The target is a ribosomal subunit interface protein from an unclassified Candidatus Micrarchaeota organism, and the sequence used here may be just one domain of it.

Target sequence: MEIGYMVLRRIKRKARALRGKVFSKLGYVPANVTVSGLKAGEQVFQESVLEECRSSLRKIRKRVRASELKVHVKSSQRGKGRRFEIKGTVILVHGMLHASASDRDLYLALTRVLYELEHAAMHSRK

The site centers on a target helix bearing hydrophobic Val44, Phe45 and Val49, polar Ser48, and acidic Glu47, Glu51 and Glu52. Leu106 and Tyr107 come from another helix, Gly81 and Arg82 from a strand, and Arg104 and Asp105 from a loop.

The binder is a 64-residue miniprotein that faces this site with its first and third helices.

Starting binder: SEREELQRGLVKIAADALFRNQQNPAFEIYRGIGEAVLAASDNPEIKKKARQLLLAVRDIEANQ

Predicted structure:
Amino acid sequence: MEIGYMVLRRIKRKARALRGKVFSKLGYVPANVTVSGLKAGEQVFQESVLEECRSSLRKIRKRVRASELKVHVKSSQRGKGRRFEIKGTVILVHGMLHASASDRDLYLALTRVLYELEHAAMHSRK
Amino acid sequence: SEREELQRGLVKIAADALFRNQQNPAFEIYRGIGEAVLAASDNPEIKKKARQLLLAVRDIEANQ
């Protein structure tokens, strides 16, 4: 019980920091991020996925005029494991950027898609 | 209440940590958090989030 209390206090501090970070993002940037396709067992990750996407869109907006980021997650059973296929689309004033990736790890698949979209945004300013 | 804010924060932090560490997660820590919140809370919304966390732990553990 005493060890559980100490862990709880540390987690409480981290929760406050995370909450402050979320409120700051909501106060500064109108986020046009859509995340779709998470299944029931994946819904607990919705907010974390949104936060990653919003951070990525902010970086992209430093390079190009982007109005929206759409992310679709598809998970499927493959033998003894699950795979996540992620498609990302950034809507620009003059076109779109597309990226996709798949991985058994949702976070790795997502961050790969977001990295590719950021990279594409860097090179679209010819 | 402050207790409910703590319970929400615990589930949120655990879910975010699990999300970021799916390749080498500390399943017992995340499961323990979900179980503790589920047992301690009488708020249906918070209990639902704790159950979602426990489902995610189970699914990721099975995916290893």
């Amino acid at each position: 019980m005493e060890i559980g209390y100490m862990v709880l206090r540390r987690i409480k501090r981290k929760a406050r920091a995370l909450r402050g970070k979320v409120f700051s993002k909501l106060g500064y940037v109108p986020a046009n991020v859509t995340v779709s396709g998470l299944k029931a067992g994946e819904q607990v990750f919705q907010e974390s996925v949104l936060e990653e996407c919003r951070s990525s869109l902010r970086k992209i907006r430093k390079r190009v005029r982007a109005s929206e980021l759409k992310v679709h997650v598809k998970s499927s059973q493959r033998g003894k494991g699950r795979r996540f296929e992620i498609k990302g689309t950034v809507i620009l004033v003059h076109g779109m950027l597309h990226a996709s990736a798949s991985d058994r790890d949702l976070y790795l698949a997502l961050t790969r898609v977001l990295y590719e979209l950021e990279h594409a945004a860097m090179h679209s300013r010819k | 209440s402050e207790r409910e804010e703590l319970q929400r924060g615990l589930v949120k932090i655990a879910a975010d940590a699990l999300f970021r560490n799916q390749q080498n997660p500390a399943f017992e820590i995340y499961r323990g958090i979900g179980e503790a919140v589920l047992a301690a809370s009488d708020n249906p919304e918070i209990k639902k989030k704790a159950r979602q966390l426990l489902l995610a732990v189970r699914d990721i553990e099975a995916n290893q």

All structures and binding effects described here are computed, not measured. Each step makes substitutions in the binder and is compared with the reference, the best design up to that point.

## Step 1: Phe19 and Ala56

Phe19Trp with Ala56Thr sharply decreases predicted affinity. In the starting design, Phe19 nestles among the target's Phe45, Ser48, Val49, Leu106 and Tyr107, while Ala56 meets Phe45 from helix 3. The variant has no reliable binding pose. Both new side chains are larger, so crowding is plausible, and neither is kept.

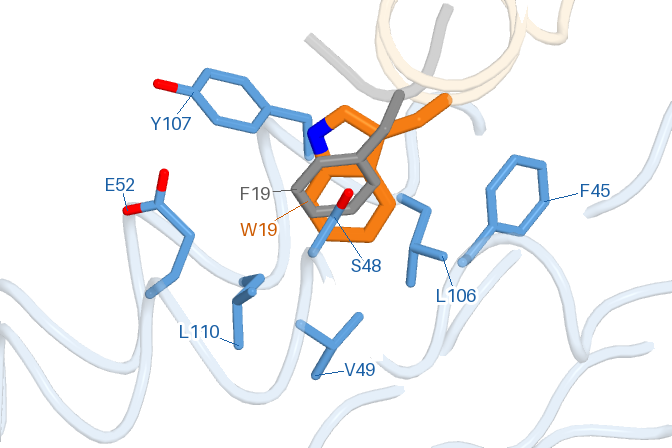
Phe19Trp near the target's Phe45, Val49, Leu106 and Tyr107, with the old side chain gray, the new one orange and target residues blue. In every panel, a dashed line is a polar contact in that particular model; the text counts only contacts that most of the models share.

## Step 2: Ala36 and Ile60

Ala36Gly and Ile60Ser are together expected to enhance affinity, and this becomes the reference. Position 36 stays off the interface. Ile60 rested on the target's Phe45, whereas Ser60 only grazes Arg82. Meanwhile, binder Ala15 gains contact with target Val44, and binder Phe19 with target Glu52. The smaller side chain may let helix 1 settle closer, though either substitution could be responsible.

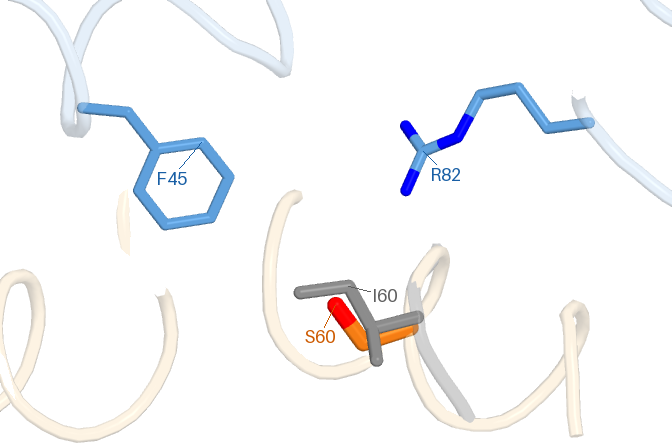
Ile60Ser beside the target's Phe45 and Arg82.

## Step 3: Glu5 and Tyr30

With Glu5Arg and Tyr30Ala, predicted affinity increases, and both carry forward. Neither position holds a contact with the target, before or after. On helix 3, Leu53 takes over from Gln52 against the target's Val44, a better hydrophobic match, but the contacts do not show how the substitutions bring this about.

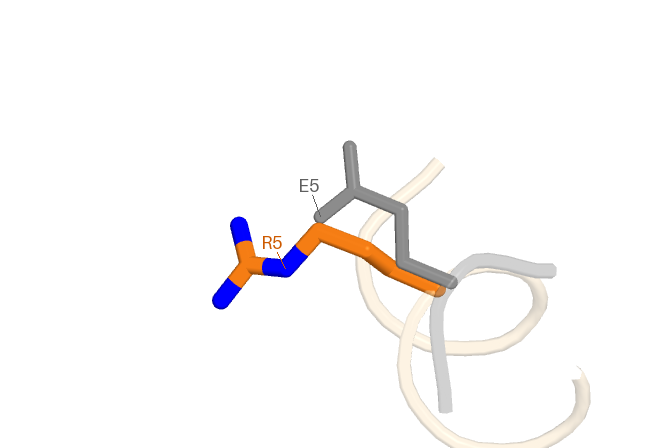
Glu5Arg, with no target residue close enough to draw.

## Step 4: Asp16 and Phe19

Asp16Phe plus Phe19Met makes the binder much less likely to bind, by the model. Phe16 lies against the target's Tyr107 but cannot make Asp16's hydrogen bond to Ser48. Met19 fails to reach target Val49 and Glu52, perhaps because a flexible chain fills the space less well than a ring. The binder shifts, losing its Arg20 salt bridge to Glu52 and its Asn63 hydrogen bond to the Arg104 backbone. The reference stands.

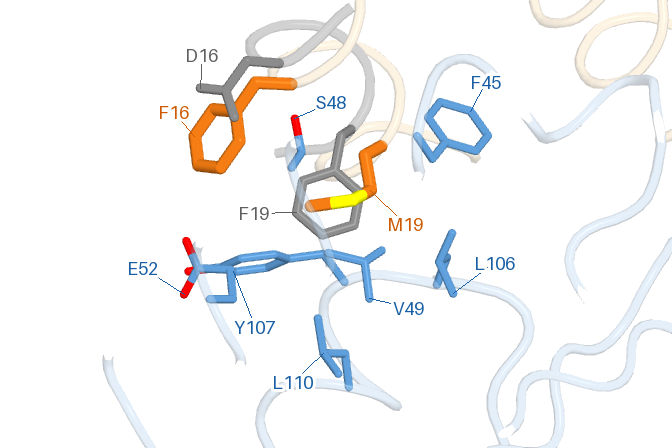
Phe19Met and Asp16Phe near the target's Phe45, Ser48, Val49 and Tyr107.

## Step 5: Ala15, Phe19, Leu53 and Ala56

Ala15Leu, Phe19Ile, Leu53Ile and Ala56Ser are expected to reduce affinity greatly, and are dropped. The model cannot place this variant with confidence. Ala15 and Leu53 covered the target's Val44, and Phe19 and Ala56 its Phe45, so much of the hydrophobic interface changes at once and no single cause can be identified.

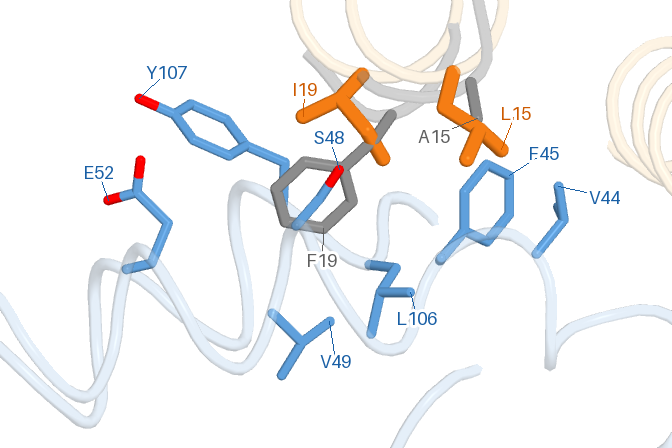
Phe19Ile and Ala15Leu, overlaid on the earlier pose, near the target's Val44, Phe45 and Tyr107.

## Step 6: Leu55 and Asp59

Pairing Leu55Gln with Asp59Pro brings a steep decrease in predicted affinity, so the reference is unchanged. No convincing pose emerges. Leu55 had no lasting target contact, but Asp59 formed a salt bridge with the target's Arg82. Proline removes that charge and, lacking a backbone NH, may also distort helix 3.

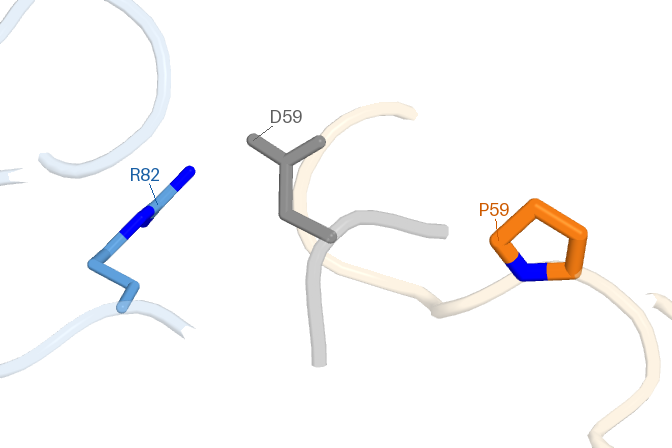
Asp59Pro, overlaid on the earlier pose, beside the target's Arg82.

## Step 7: Lys12 and Leu53

A binder carrying Lys12Asp and Leu53Tyr is far less likely to bind, by the model, and is set aside. Its placement is uncertain. Lys12 paired with the target's Glu47, which aspartate would probably repel, and tyrosine may be too bulky for Leu53's place against target Val44.

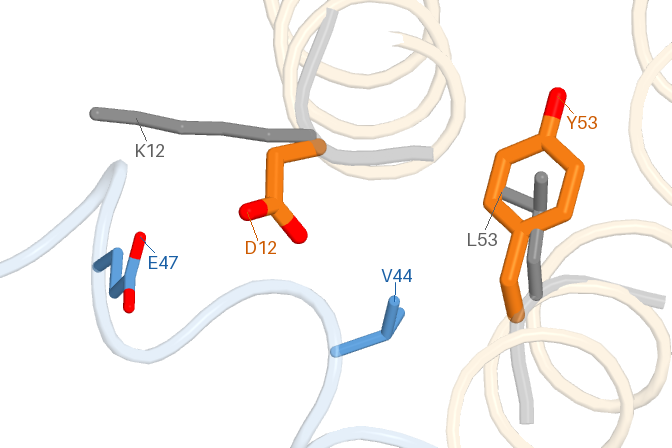
Lys12Asp and Leu53Tyr, overlaid on the earlier pose, near the target's Val44 and Glu47.

## Step 8: Leu18, Phe19, Gln52 and Leu53

Predicted affinity after Leu18Lys, Phe19Arg, Gln52Asp and Leu53Ile decreases heavily, and none is retained. The model finds no dependable pose. Leu18 and Phe19 both pressed on the target's Phe45, and burying positive charges there is likely to be costly. Gln52 and Leu53 sat by target Val44, and their share of the loss is unknown.

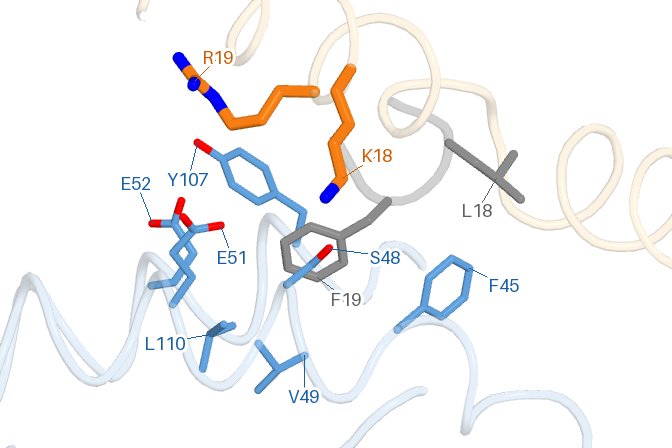
Phe19Arg and Leu18Lys, overlaid on the earlier pose, near the target's Phe45, Val49 and Tyr107.

## Step 9: Asp16, Arg20, Leu53 and Asn63

Asp16Ala, Arg20Tyr, Leu53Ile and Asn63Phe should reduce affinity substantially, according to the model, and the reference holds. In a shifted pose, Ala16 loses the hydrogen bond to the target's Ser48, Tyr20 swaps the salt bridge to Glu52 for a hydrogen bond, and Ile53 still meets Val44. Asn63 bonded to the backbone of target Arg82 and Arg104, while Phe63 merely leans on Arg104. Losing these polar anchors probably outweighs the new contacts, including those of binder Gln52 with target Ala40 and Val44.

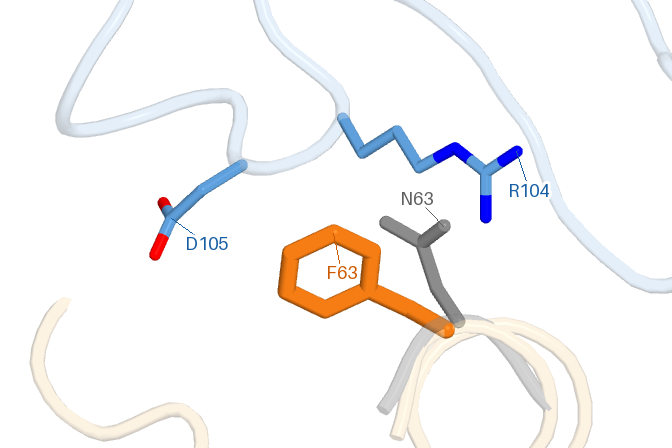
Asn63Phe near the target's Arg104 and Asp105, with the old binder overlaid on the new pose.

## Step 10: Phe19 and Leu55

Combining Phe19Ile and Leu55Phe decreases predicted affinity markedly, and both are discarded. No trustworthy pose results. Since Leu55 made no stable target contact, position 19 is the likelier cause: a short, branched isoleucine would struggle to span the target's surface from Phe45 to Tyr107 as the ring does.

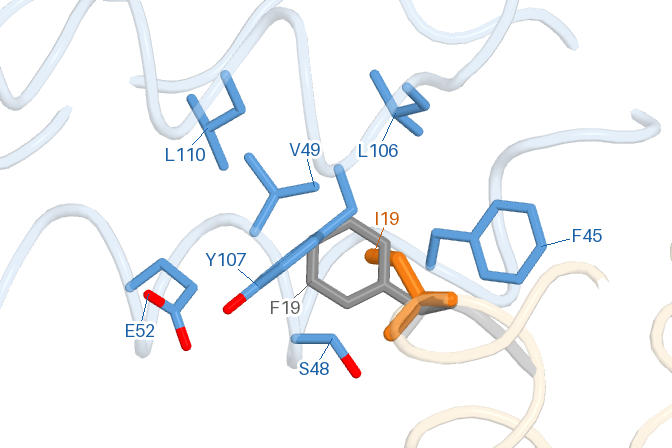
Phe19Ile, overlaid on the earlier pose, among the target's Phe45, Val49, Leu106 and Tyr107.

## Step 11: Gln22 and Asp59

Gln22Asn with Asp59Pro is expected to reduce affinity severely, leaving the reference in place. Loop position 22 only brushes the target near Asp105, before and after. Pro59 gives up the salt bridge to target Arg82, the binder moves, and its Asn63 loses its hold on Arg82 and a hydrogen bond to Arg104. This suggests that proline unsettles the end of helix 3.

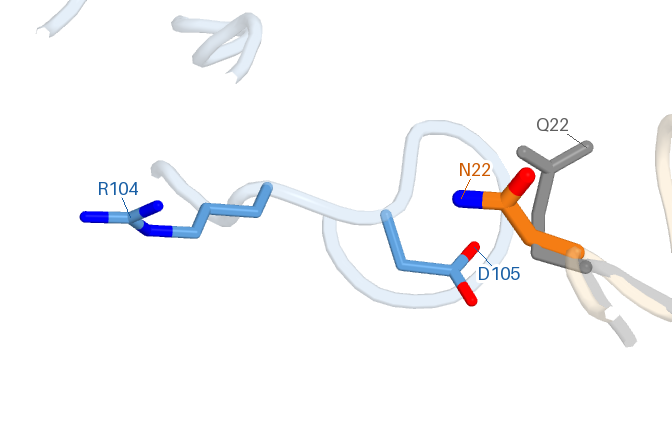
Gln22Asn near the target's Arg104 and Asp105.

## Step 12: Asn21 and Asp59

Asn21Gly and Asp59Ala yield a design that is much less likely to bind, by the model, and it goes no further. Its pose is unresolved. Alanine suits a helix, so distortion is a poor explanation here. The missing charge opposite the target's Arg82 may matter, or glycine may loosen the binder's loop, where Asn21 had no regular target contact.

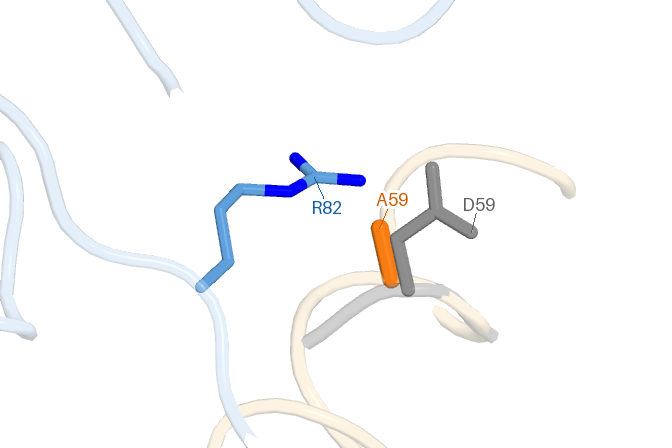
Asp59Ala, overlaid on the earlier pose, beside the target's Arg82.

## Step 13: Asp16 and Asn63

With Asp16His and Asn63Gln, predicted affinity decreases, and the reference stays. His16 keeps the hydrogen bond to the target's Ser48 and removes a negative charge near Glu51. Gln63 preserves the bonds to the backbone of target Arg82 and Arg104 and adds another to Arg104. These contacts look favorable and do not explain the decline.

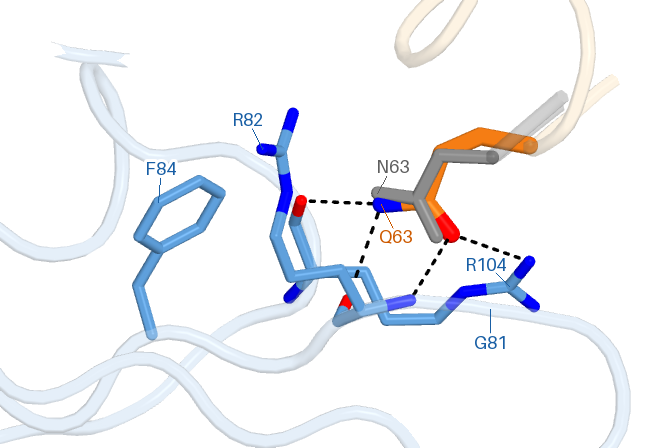
Asn63Gln near the target's Gly81, Arg82 and Arg104.

## Step 14: Asp16, Gly36, Leu55 and Asn63

Asp16His and Asn63Gln, now joined by Gly36Ala and Leu55Glu, are expected to reduce affinity and are not adopted. His16 again bonds to the target's Ser48, and Gln63 to the Arg82 and Arg104 backbone, while positions 36 and 55 stay clear of the target. Binder Arg20 even gains a hydrogen bond to target Tyr107, so the contacts again leave the loss unexplained.

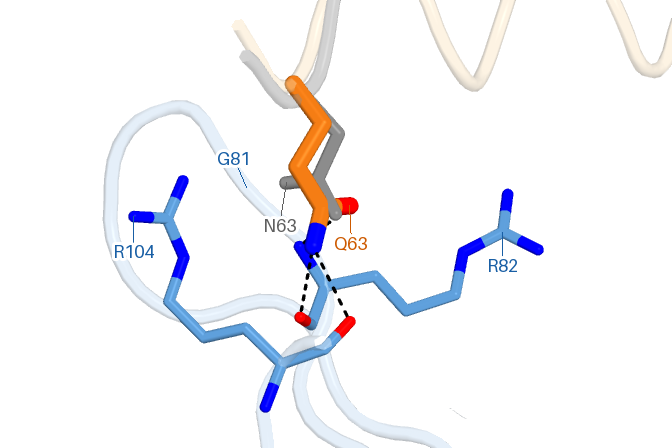
Asn63Gln near the target's Gly81, Arg82 and Arg104, with the old binder overlaid on the new pose.

## Step 15: Ala15, Phe19, Gln52 and Ala56

Ala15Ser, Phe19Met, Gln52Met and Ala56Arg cause a large decrease in predicted affinity, and the set is rejected. The model settles on no clear pose. Gln52 was only at the fringe, but the other changes remove the central ring, put a hydroxyl by the target's Val44 and bring a long, charged chain to its Phe45. Any of these could spoil the hydrophobic fit.

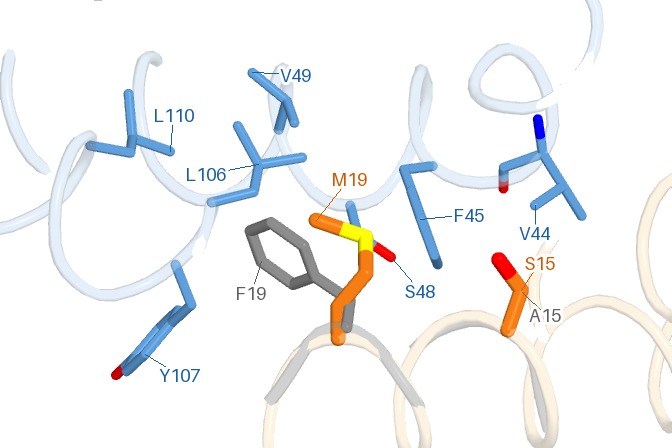
Phe19Met and Ala15Ser, overlaid on the earlier pose, near the target's Val44, Phe45 and Tyr107.

## Step 16: Ala15, Leu18, Ala56 and Asp59

Ala15Thr, Leu18Phe, Ala56Val and Asp59Pro make binding far less likely, by the model, so the reference remains. No credible pose is found. Larger side chains may crowd the target's Val44 and Phe45, but Asp59Pro, which removes the pairing with target Arg82 and has accompanied large losses before, could be enough by itself.

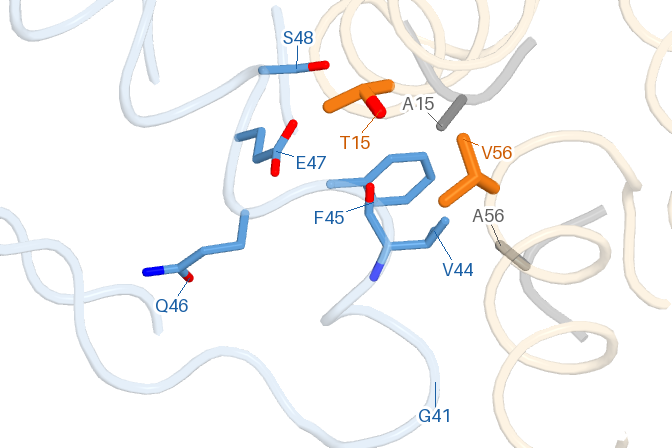
Ala56Val and Ala15Thr, overlaid on the earlier pose, near the target's Val44, Phe45 and Ser48.

## Step 17: Val11, Ala17, Gln52 and Leu55

Val11Ile, Ala17Leu, Gln52Met and Leu55Gln are expected to enhance affinity, giving a new reference. Positions 11, 17 and 55 have no persistent target contact, and Met52, like Gln52, only skims the target near Ala40 and Gln43. The binder actually loses Ala56's contact with target Phe45 and Asp59's salt bridge to Arg82. Better packing within the binder is possible, but the interface does not account for the gain.

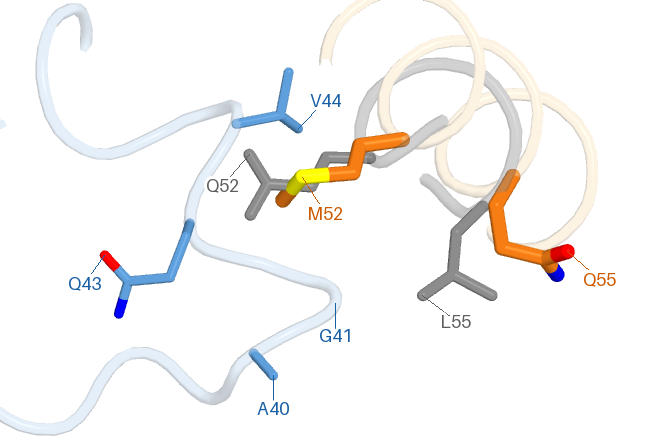
Gln52Met and Leu55Gln near the target's Ala40, Gln43 and Val44.

## Step 18: Leu53 and Asn63

Leu53Ile together with Asn63Leu strongly decreases predicted affinity, and neither is kept. Ile53 maintains the contact with the target's Val44, and binder Met52 joins it there. Leu63, however, touches only target Gly81. Leucine is close to asparagine in size but has no amide, so the lost hydrogen bonds to the Arg82 and Arg104 backbone are the likeliest cause.

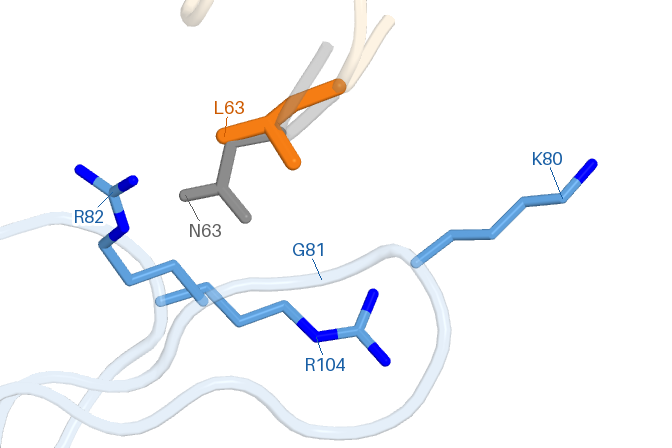
Asn63Leu near the target's Gly81, Arg82 and Arg104.

## The resulting design and what the target wants

The best design overall comes from step 17 and carries Glu5Arg, Val11Ile, Ala17Leu, Tyr30Ala, Ala36Gly, Gln52Met, Leu55Gln and Ile60Ser. Its predicted affinity is far above the starting design's, and its interface is modelled with confidence.

Final binder: SERERLQRGLIKIAADLLFRNQQNPAFEIARGIGEGVLAASDNPEIKKKARMLLQAVRDSEANQ

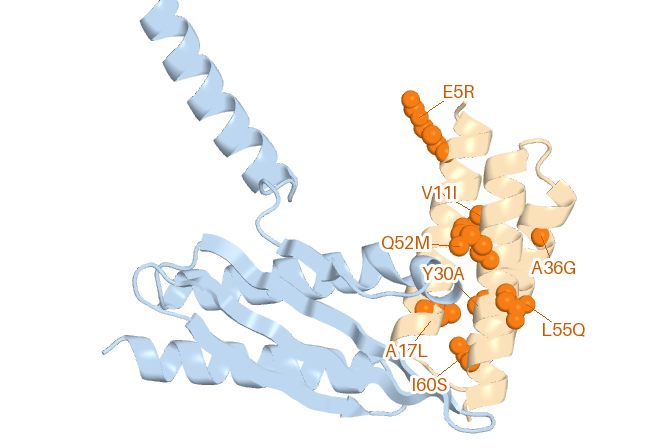
The final complex, with the target pale blue, the binder pale orange and the side chains that differ from the start as orange spheres.

Substitutions always came in groups, so preferences at single positions are inferences. The predictions favor a hydrophobic center built on binder Phe19, which spans the target's Phe45, Val49, Leu106 and Tyr107. Every variant replacing it fares much worse. Around it, binder Leu18 covers target Phe45, and small Ala15 and Leu53 cover Val44.

Along the target's acidic edge, the predictions favor positive side chains: binder Lys12 by Glu47 and Glu51, and Arg20 by Glu52. Binder Asp16 supplies a hydrogen bond to target Ser48. At the end of helix 3, they favor Asn63, whose amide suits the backbone of target Arg82 and Arg104. Designs with glutamine there lose less than those with hydrophobic residues. Asp59 is also best left alone, although its salt bridge is absent from the final model.

The predictions disfavor charge or extra bulk in the hydrophobic center, an acid at position 12, and proline in helix 3. The gains come from changes at the rim or away from the interface, with the central side chains left intact.